Minibinder swaps against a Caldilineaceae helix-turn-helix regulator

The target is a helix-turn-helix transcriptional regulator from Caldilineaceae, or possibly one domain of it.

Target sequence: MVAEPEMLEDIRDYDDARQRLAAGEEVVPSQVVYAILDGENPLRVWREHRHLTQQELADRAGISKPYLSQLEAGKRTGTTDVLARLAETLNLTIDDIVR

The starting binder has 88 residues, forming an N-terminal loop and three helices: SNVDMPTPPWFAGFRYFKRRLEYAFEQGASEEEMREILEDFKGMMEEVAEEVKAHMDYDEDEEAEVDRVAQAFVDKAEEILEEVLAEQ

The predicted pose of the binder on its target:
Amino acid sequence: MVAEPEMLEDIRDYDDARQRLAAGEEVVPSQVVYAILDGENPLRVWREHRHLTQQELADRAGISKPYLSQLEAGKRTGTTDVLARLAETLNLTIDDIVR
Amino acid sequence: SNVDMPTPPWFAGFRYFKRRLEYAFEQGASEEEMREILEDFKGMMEEVAEEVKAHMDYDEDEEAEVDRVAQAFVDKAEEILEEVLAEQ
């Protein structure tokens, strides 16, 4: 069930993202956009865009490869701390890697 | 073609659409009210497309790809709306 506070966060995120366009936001090929829109896991899509294997990303983020595999498959929900480390390693925000 | 573009405003707007639609459905909104949510989202995607094109040095084919990306989001949102309406 969705609550009003989550929708207010979403519209703020939208407004903030539009404002950041003027600040030189990172660009990616439209293929990345289509992959995520079509339901591929954002964490996996961004990892592959960065040309990292699961082992390489897991090592840099300080987690095990099996745990990363479960996160990419949607079988586990990562803690905020784990998601922050993954996002930082990929030079992204948490919003970029969650559904 | 494979055109470089920023990603955050597309997906932030899409998350807002999905949550707004889900909330409206849970509150018993009419089909008309839910279709208005879709129309608002279409406007959001049109605005994002124009802003992206304004910030990038695109040629004509690249601008067309940005419009196709916007349309892909709208098409997915229409699919979601039709699924929600079929559940009523």

The site spans the target's helix around Y14 and R18, the loop from E25 to P29, the next helix through L37, and a C-terminal patch around D96. All structures and binding outcomes here come from computation, and none is measured. Each mutant is made from the best design so far, called the template. Swaps always refer to binder residues.

1. A12->R + E26->I + F73->S. Binder A12 rests against target D13 and Y14, E26 has no lasting contact, and F73 covers target V33 and L37. The mutant's predicted bond with the target is weaker than the template's. The new arginine reaches target T93 and D96, but the serine loses V33. Giving up that hydrophobic cover may outweigh the polar gains.

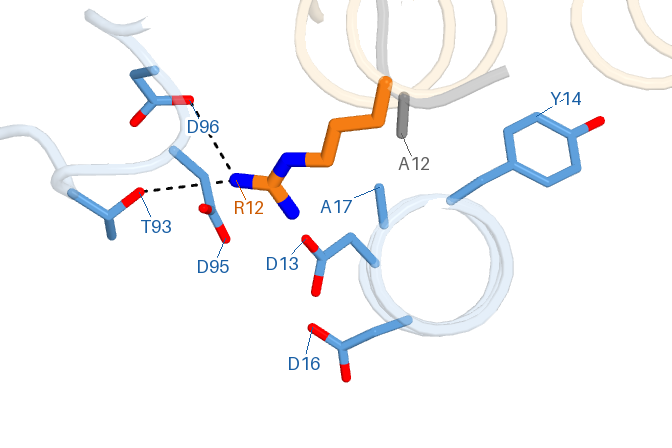
A12->R beside target D13, Y14, T93 and D96, with the old side chain gray, the new one orange and target residues blue. Each close-up shows one of several predicted models, with close polar atoms joined by dashes; some don't hold up in repeat predictions, and the text doesn't count them.

2. S1->G + F11->R + E22->I. Binder S1 hydrogen-bonds through its backbone to target S30, F11 lies against target V33 and I36, and E22 is off the interface. Predicted binding strength seems lower than for the template. Glycine keeps the backbone bond, while the arginine abandons the hydrophobic pair for target D96. Uncovering that pair is the likeliest cost.

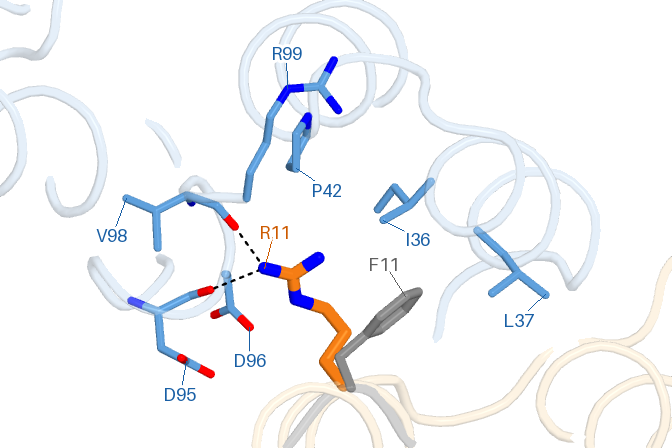
F11->R with target I36, L37, D95 and D96.

3. A12->L + E26->K + A72->I. Binder A12 touches target D13 and Y14, E26 has no regular partner, and A72 meets target Y34. Per the model, these swaps probably impair recognition of the target. Both enlarged side chains keep their partners, and the leucine adds target D95. However, binder F14 loses target L37 and binder N2 loses its bonds to the target backbone, so the added bulk may disturb the fit.

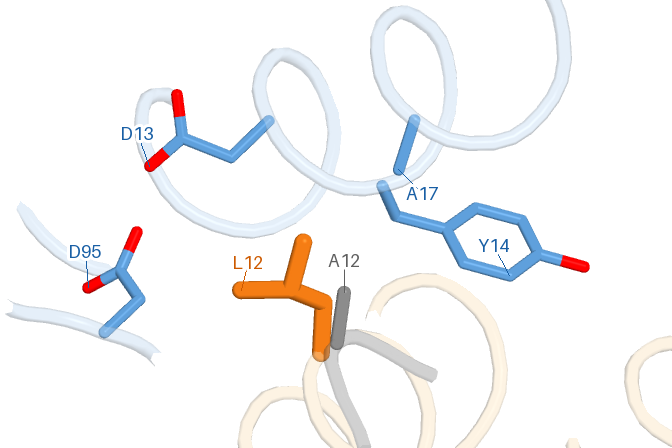
A12->L with target D13, Y14, A17 and D95.

4. D4->E + G13->A + H55->N. Binder D4 lies along target V27 and V28, G13 only grazes target Y14, and H55 meets target L21 and A22. Against the template, the mutant wins on predicted affinity and takes its place. The glutamate keeps both valines, the asparagine keeps L21, and the alanine now sits against Y14. Its methyl group plausibly fills a gap and steadies the first helix, though the swaps cannot be credited separately.

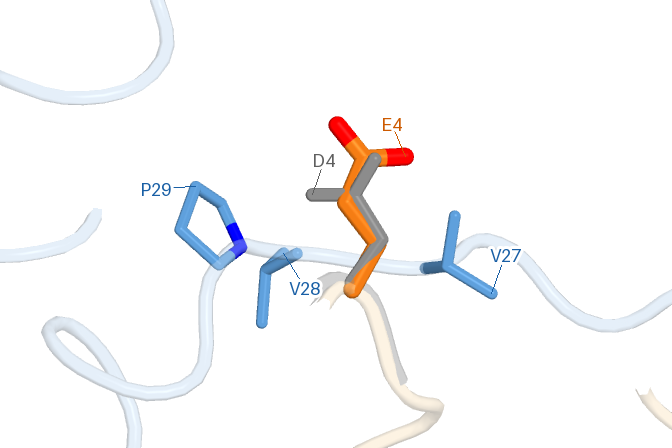
D4->E with target V27, V28 and P29.

5. P8->S. Binder P8, near the start of the first helix, leans on target E25. The swap improves predicted binding, and this mutant becomes the template. Serine hydrogen-bonds to E25 through both side chain and backbone, and binder T7 adds a backbone bond to it. Proline has neither an amide hydrogen nor a hydroxyl, so the gain probably comes from giving the carboxylate donors.

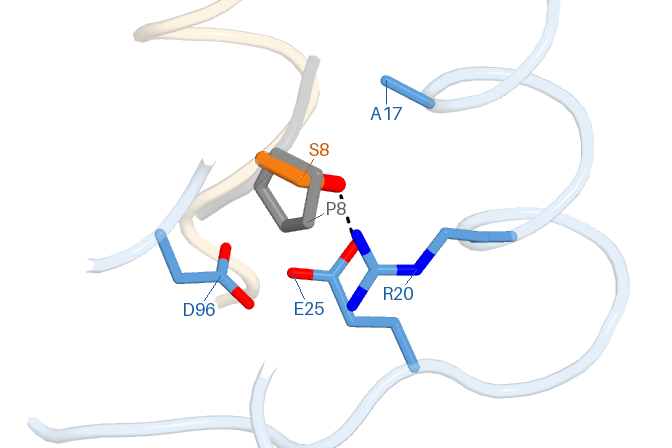
P8->S with target A17, R20, E25 and D96.

6. F11->Y + N55->S + E65->A. Binder F11 contacts target V33, I36 and L37, N55 touches target L21, and E65 hydrogen-bonds to target S30 and Y34. Predicted affinity after these swaps stands far below the template's. Tyrosine keeps the ring contacts and bonds to the backbone of V33 and L37, serine keeps L21, and alanine loses the glutamate's bonds. Either that loss or the cost of burying a hydroxyl could contribute.

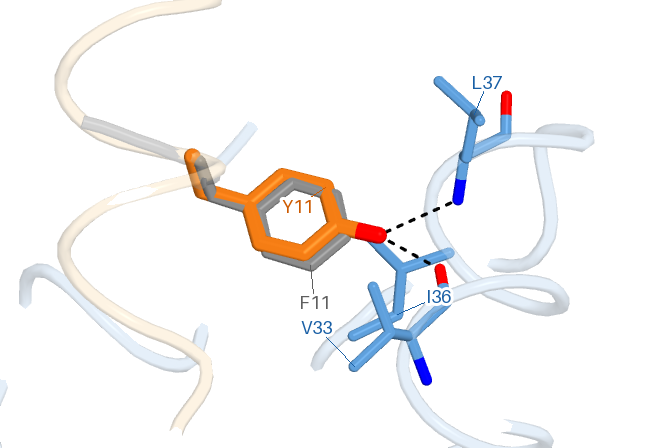
F11->Y with target V33, I36 and L37.

7. V3->L + S8->R + R15->L. Binder V3 makes backbone bonds to target S30, S8 bonds to target E25, and R15 bonds to the backbone of target D95. The modelled bond with the target is weaker than in the template. Binder R8 forms salt bridges with target E25 and D96, though close to the like-charged target R20. Binder L15 trades D95 for target R99, and binder L3 and E65 lose bonding to S30. These losses may outweigh the bridges.

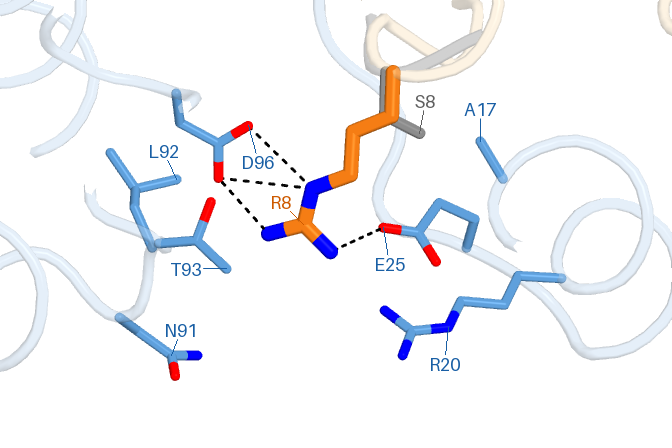
S8->R with target R20, E25 and D96.

8. F14->W + V48->Q + E51->M. Binder F14 touches target L37, V48 touches target Y14, and E51 forms a salt bridge with target R18. Computed binding strength seems lower than for the template. Tryptophan keeps L37, glutamine adds a hydrogen bond to R18, and methionine lies along R18 and target L21 without the bridge. Binder P9 and A12 lose target A17 and Y14 respectively, hinting that the larger side chains displace the first helix.

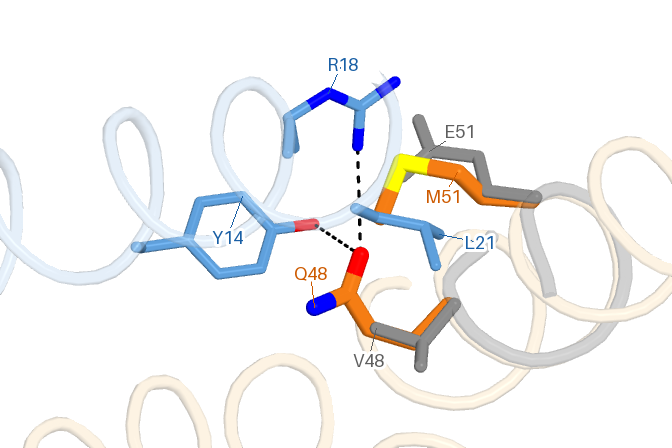
E51->M + V48->Q with target Y14, R18 and L21.

9. E4->L + V69->L. Binder E4 runs along target V27 to P29, and V69 meets target Y34. Per the model, the pair probably leaves recognition intact, and the template stays. Binder L4 keeps the same partners and L69 adds target V33, while binder R19 and E65 lose target E6 and S30 respectively. Gains and losses may cancel.

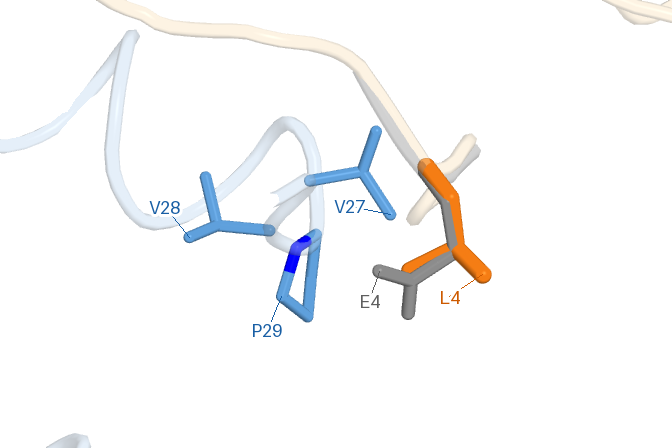
E4->L with target V27, V28 and P29.

10. N2->D + E65->Y. Binder N2 touches target P29 and bonds to target Q31, while E65 bonds to target S30 and Y34. Against the template, the mutant ties on predicted affinity and is not carried forward. The aspartate merely brushes S30, and the tyrosine bonds to S30 and rests against Y34. The contacts of binder N2 appear dispensable, unless the tyrosine compensates.

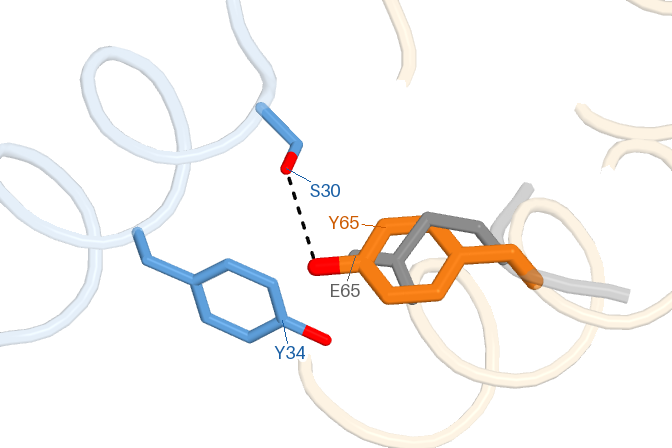
E65->Y with target S30 and Y34.

11. E46->R. Binder E46, in the second helix, makes no consistent contact with the target. The swap does essentially nothing to predicted binding, so the template stays. The arginine finds no partner either, which probably explains why reversing the charge matters so little.

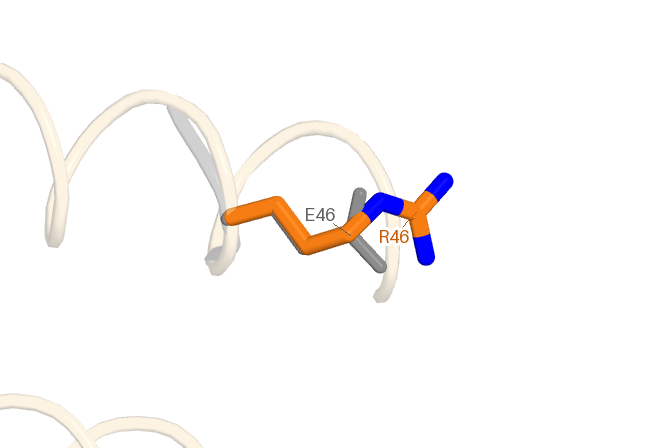
E46->R, with no target residue near enough to be drawn.

12. E51->A + K76->R. Binder E51 pairs with target R18, and K76 lies against target L37. Predicted affinity stands level with that of the template, which is retained. Alanine still touches R18 without the salt bridge, and the new arginine keeps L37. The bridge seems expendable here, perhaps because binder E47 also pairs with R18.

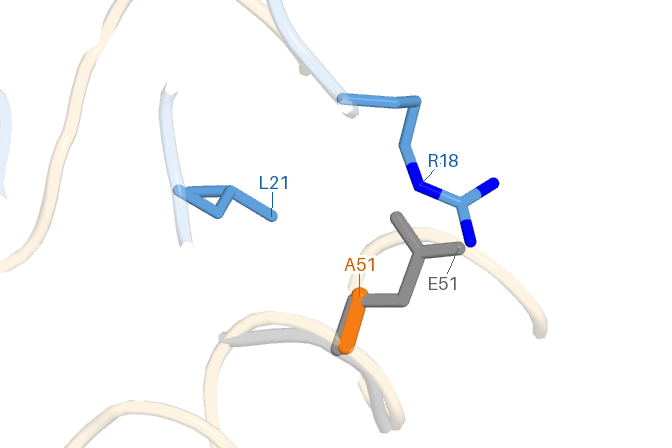
E51->A with target R18 and L21.

13. M5->L + S8->R. Binder M5 pairs backbone to backbone with target V28 and touches target S30 and V33, while S8 bonds to target E25. The predicted bond with the target is stronger, and this mutant becomes the template. Leucine keeps only the backbone pairing. Arginine bridges target E25 and D96 despite the nearby target R20, which plausibly drives the gain, although neither swap is tested alone here. The same arginine appears in mutant 7, suggesting that its companion swaps caused that decline.

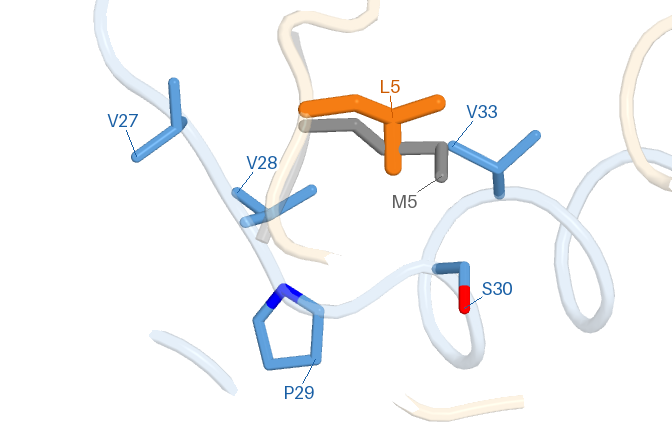
M5->L with target V27 to S30 and V33.

14. R8->I. Binder R8 sits between target E25 and D96, forming salt bridges with both. Predicted binding strength seems far lower than for the template. Isoleucine touches target A17 and pairs with neither carboxylate. As the only swap, it ties the loss to this position, where a charged or hydrogen-bonding side chain apparently suits the acidic surroundings much better.

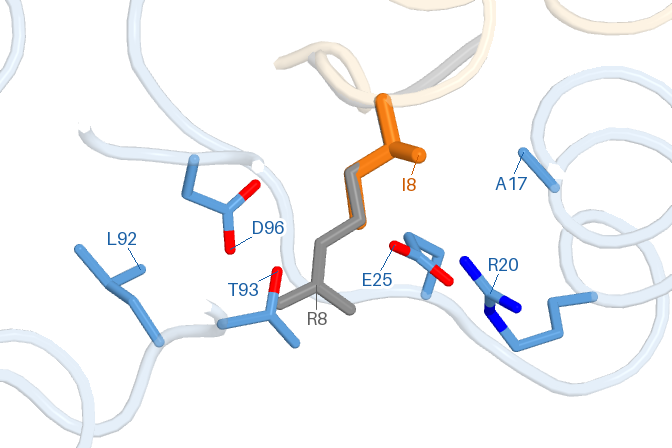
R8->I with target A17, R20, E25 and D96.

15. L5->M + F11->W. Binder L5 makes a backbone bond with target V28, and F11 covers target V33 and I36. Per the model, the swaps probably impair recognition. Methionine keeps that bond without recovering its earlier side-chain contacts, and tryptophan keeps both partners and adds target L37. The contacts do not explain the decline, which could come from either swap.

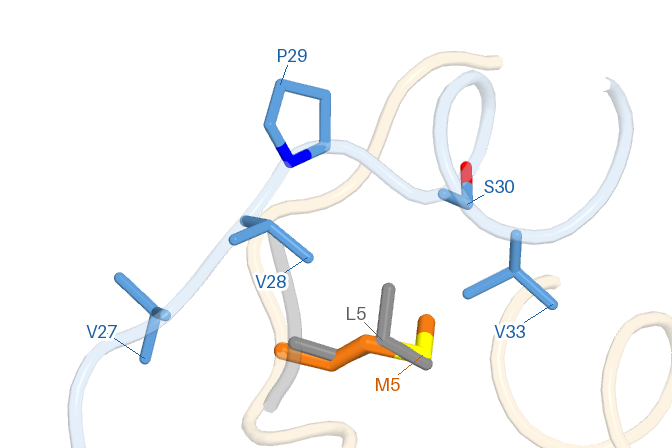
L5->M with target V27 to S30 and V33.

16. E65->K. Binder E65, in the third helix, hydrogen-bonds to target Y34. Against the template, the mutant ties on predicted affinity and is not kept. Lysine hardly reaches Y34, so the bond seems to contribute little. This shifts suspicion for mutant 6 toward F11->Y or N55->S, although the template has changed since.

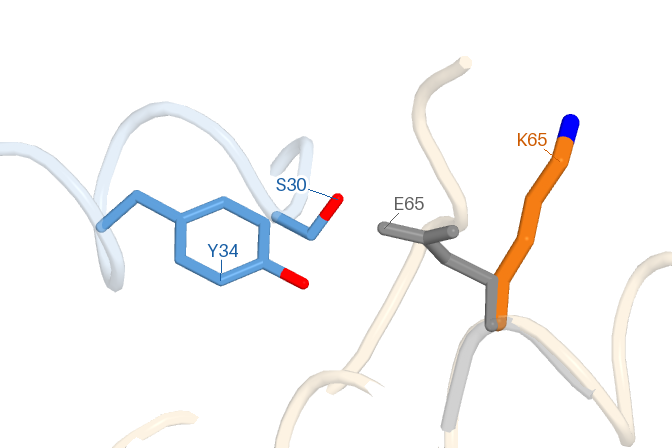
E65->K with target S30 and Y34.

17. A13->D. Binder A13 sits against the ring of target Y14. The swap reduces predicted binding relative to the template. Aspartate still touches Y14, but binder A12 loses that residue and binder R19 loses contact with target E6 and M7. A carboxylate is probably costly to bury against the ring and may unsettle the first helix.

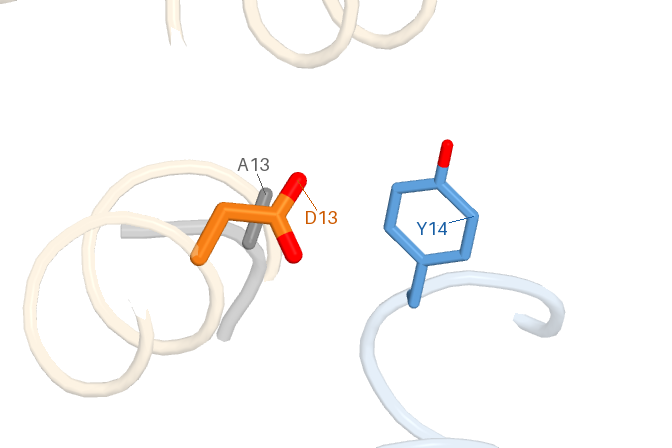
A13->D with target Y14.

18. R8->Q + M44->D. Binder R8 bridges target E25 and D96, while M44 touches target Y14 and bonds to it through the backbone. Predicted affinity after these swaps stands far below the template's. Glutamine hydrogen-bonds to target R20 and D96 but loses E25 and both salt bridges. Aspartate keeps the methionine's contacts while placing a charge beside Y14. Mutants 14 and 17 suggest that both changes could hurt.

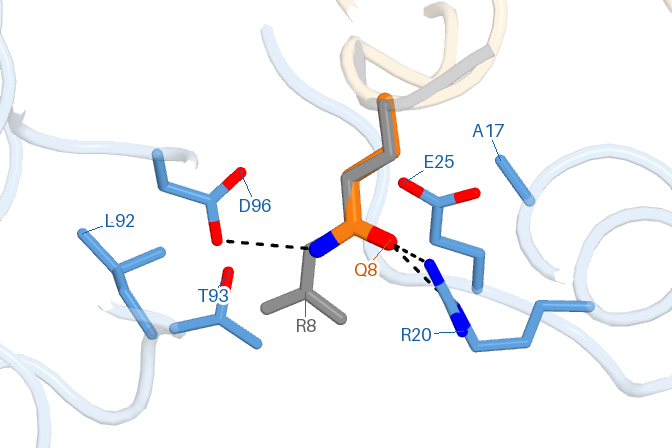
R8->Q with target R20, E25 and D96.

The best design overall is mutant 13, which differs from the start by D4->E + M5->L + P8->R + G13->A + H55->N. It is predicted to bind far better than the starting design, with a confidently modelled interface.

Final sequence: SNVELPTRPWFAAFRYFKRRLEYAFEQGASEEEMREILEDFKGMMEEVAEEVKANMDYDEDEEAEVDRVAQAFVDKAEEILEEVLAEQ

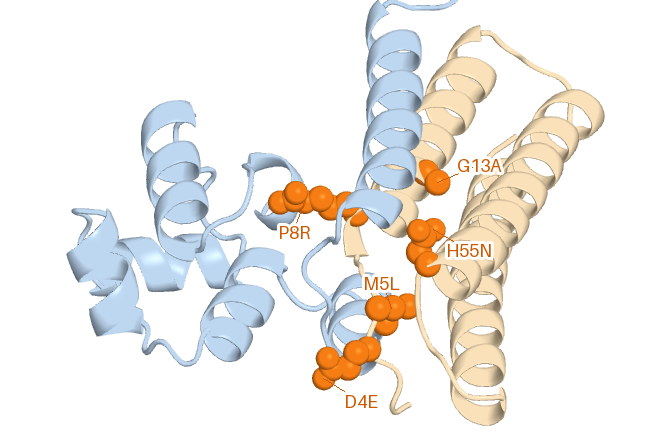
The final complex, with the target pale blue, the binder pale orange and side chains that differ from the start as orange spheres.

The predictions favor a binder that answers the target's acidic patch and keeps its hydrophobic patches closely covered. The clearest evidence is at binder position 8, facing target E25 and D96. The best design has arginine there, serine improves on proline, and isoleucine is heavily penalized. Binder R15 and R19 supply further positive charge to target D95 and D10.

Around target Y14, the predictions favor small alanines at binder positions 12 and 13 and nonpolar M44 and V48, with introduced carboxylates best avoided. Over target V33, I36 and L37, they favor phenylalanine at binder positions 11, 14 and 73. Every mutant replacing one of these fares worse, though always with other swaps present. The binder's backbone at positions 3 and 5 pairs with target S30 and V28 and appears worth preserving.

Binder positions 2, 4, 46, 51, 65, 69 and 76 tolerate at least one alternative without a predicted gain. Added contacts alone are a poor guide, since several bulkier mutants gain them and still lose predicted affinity.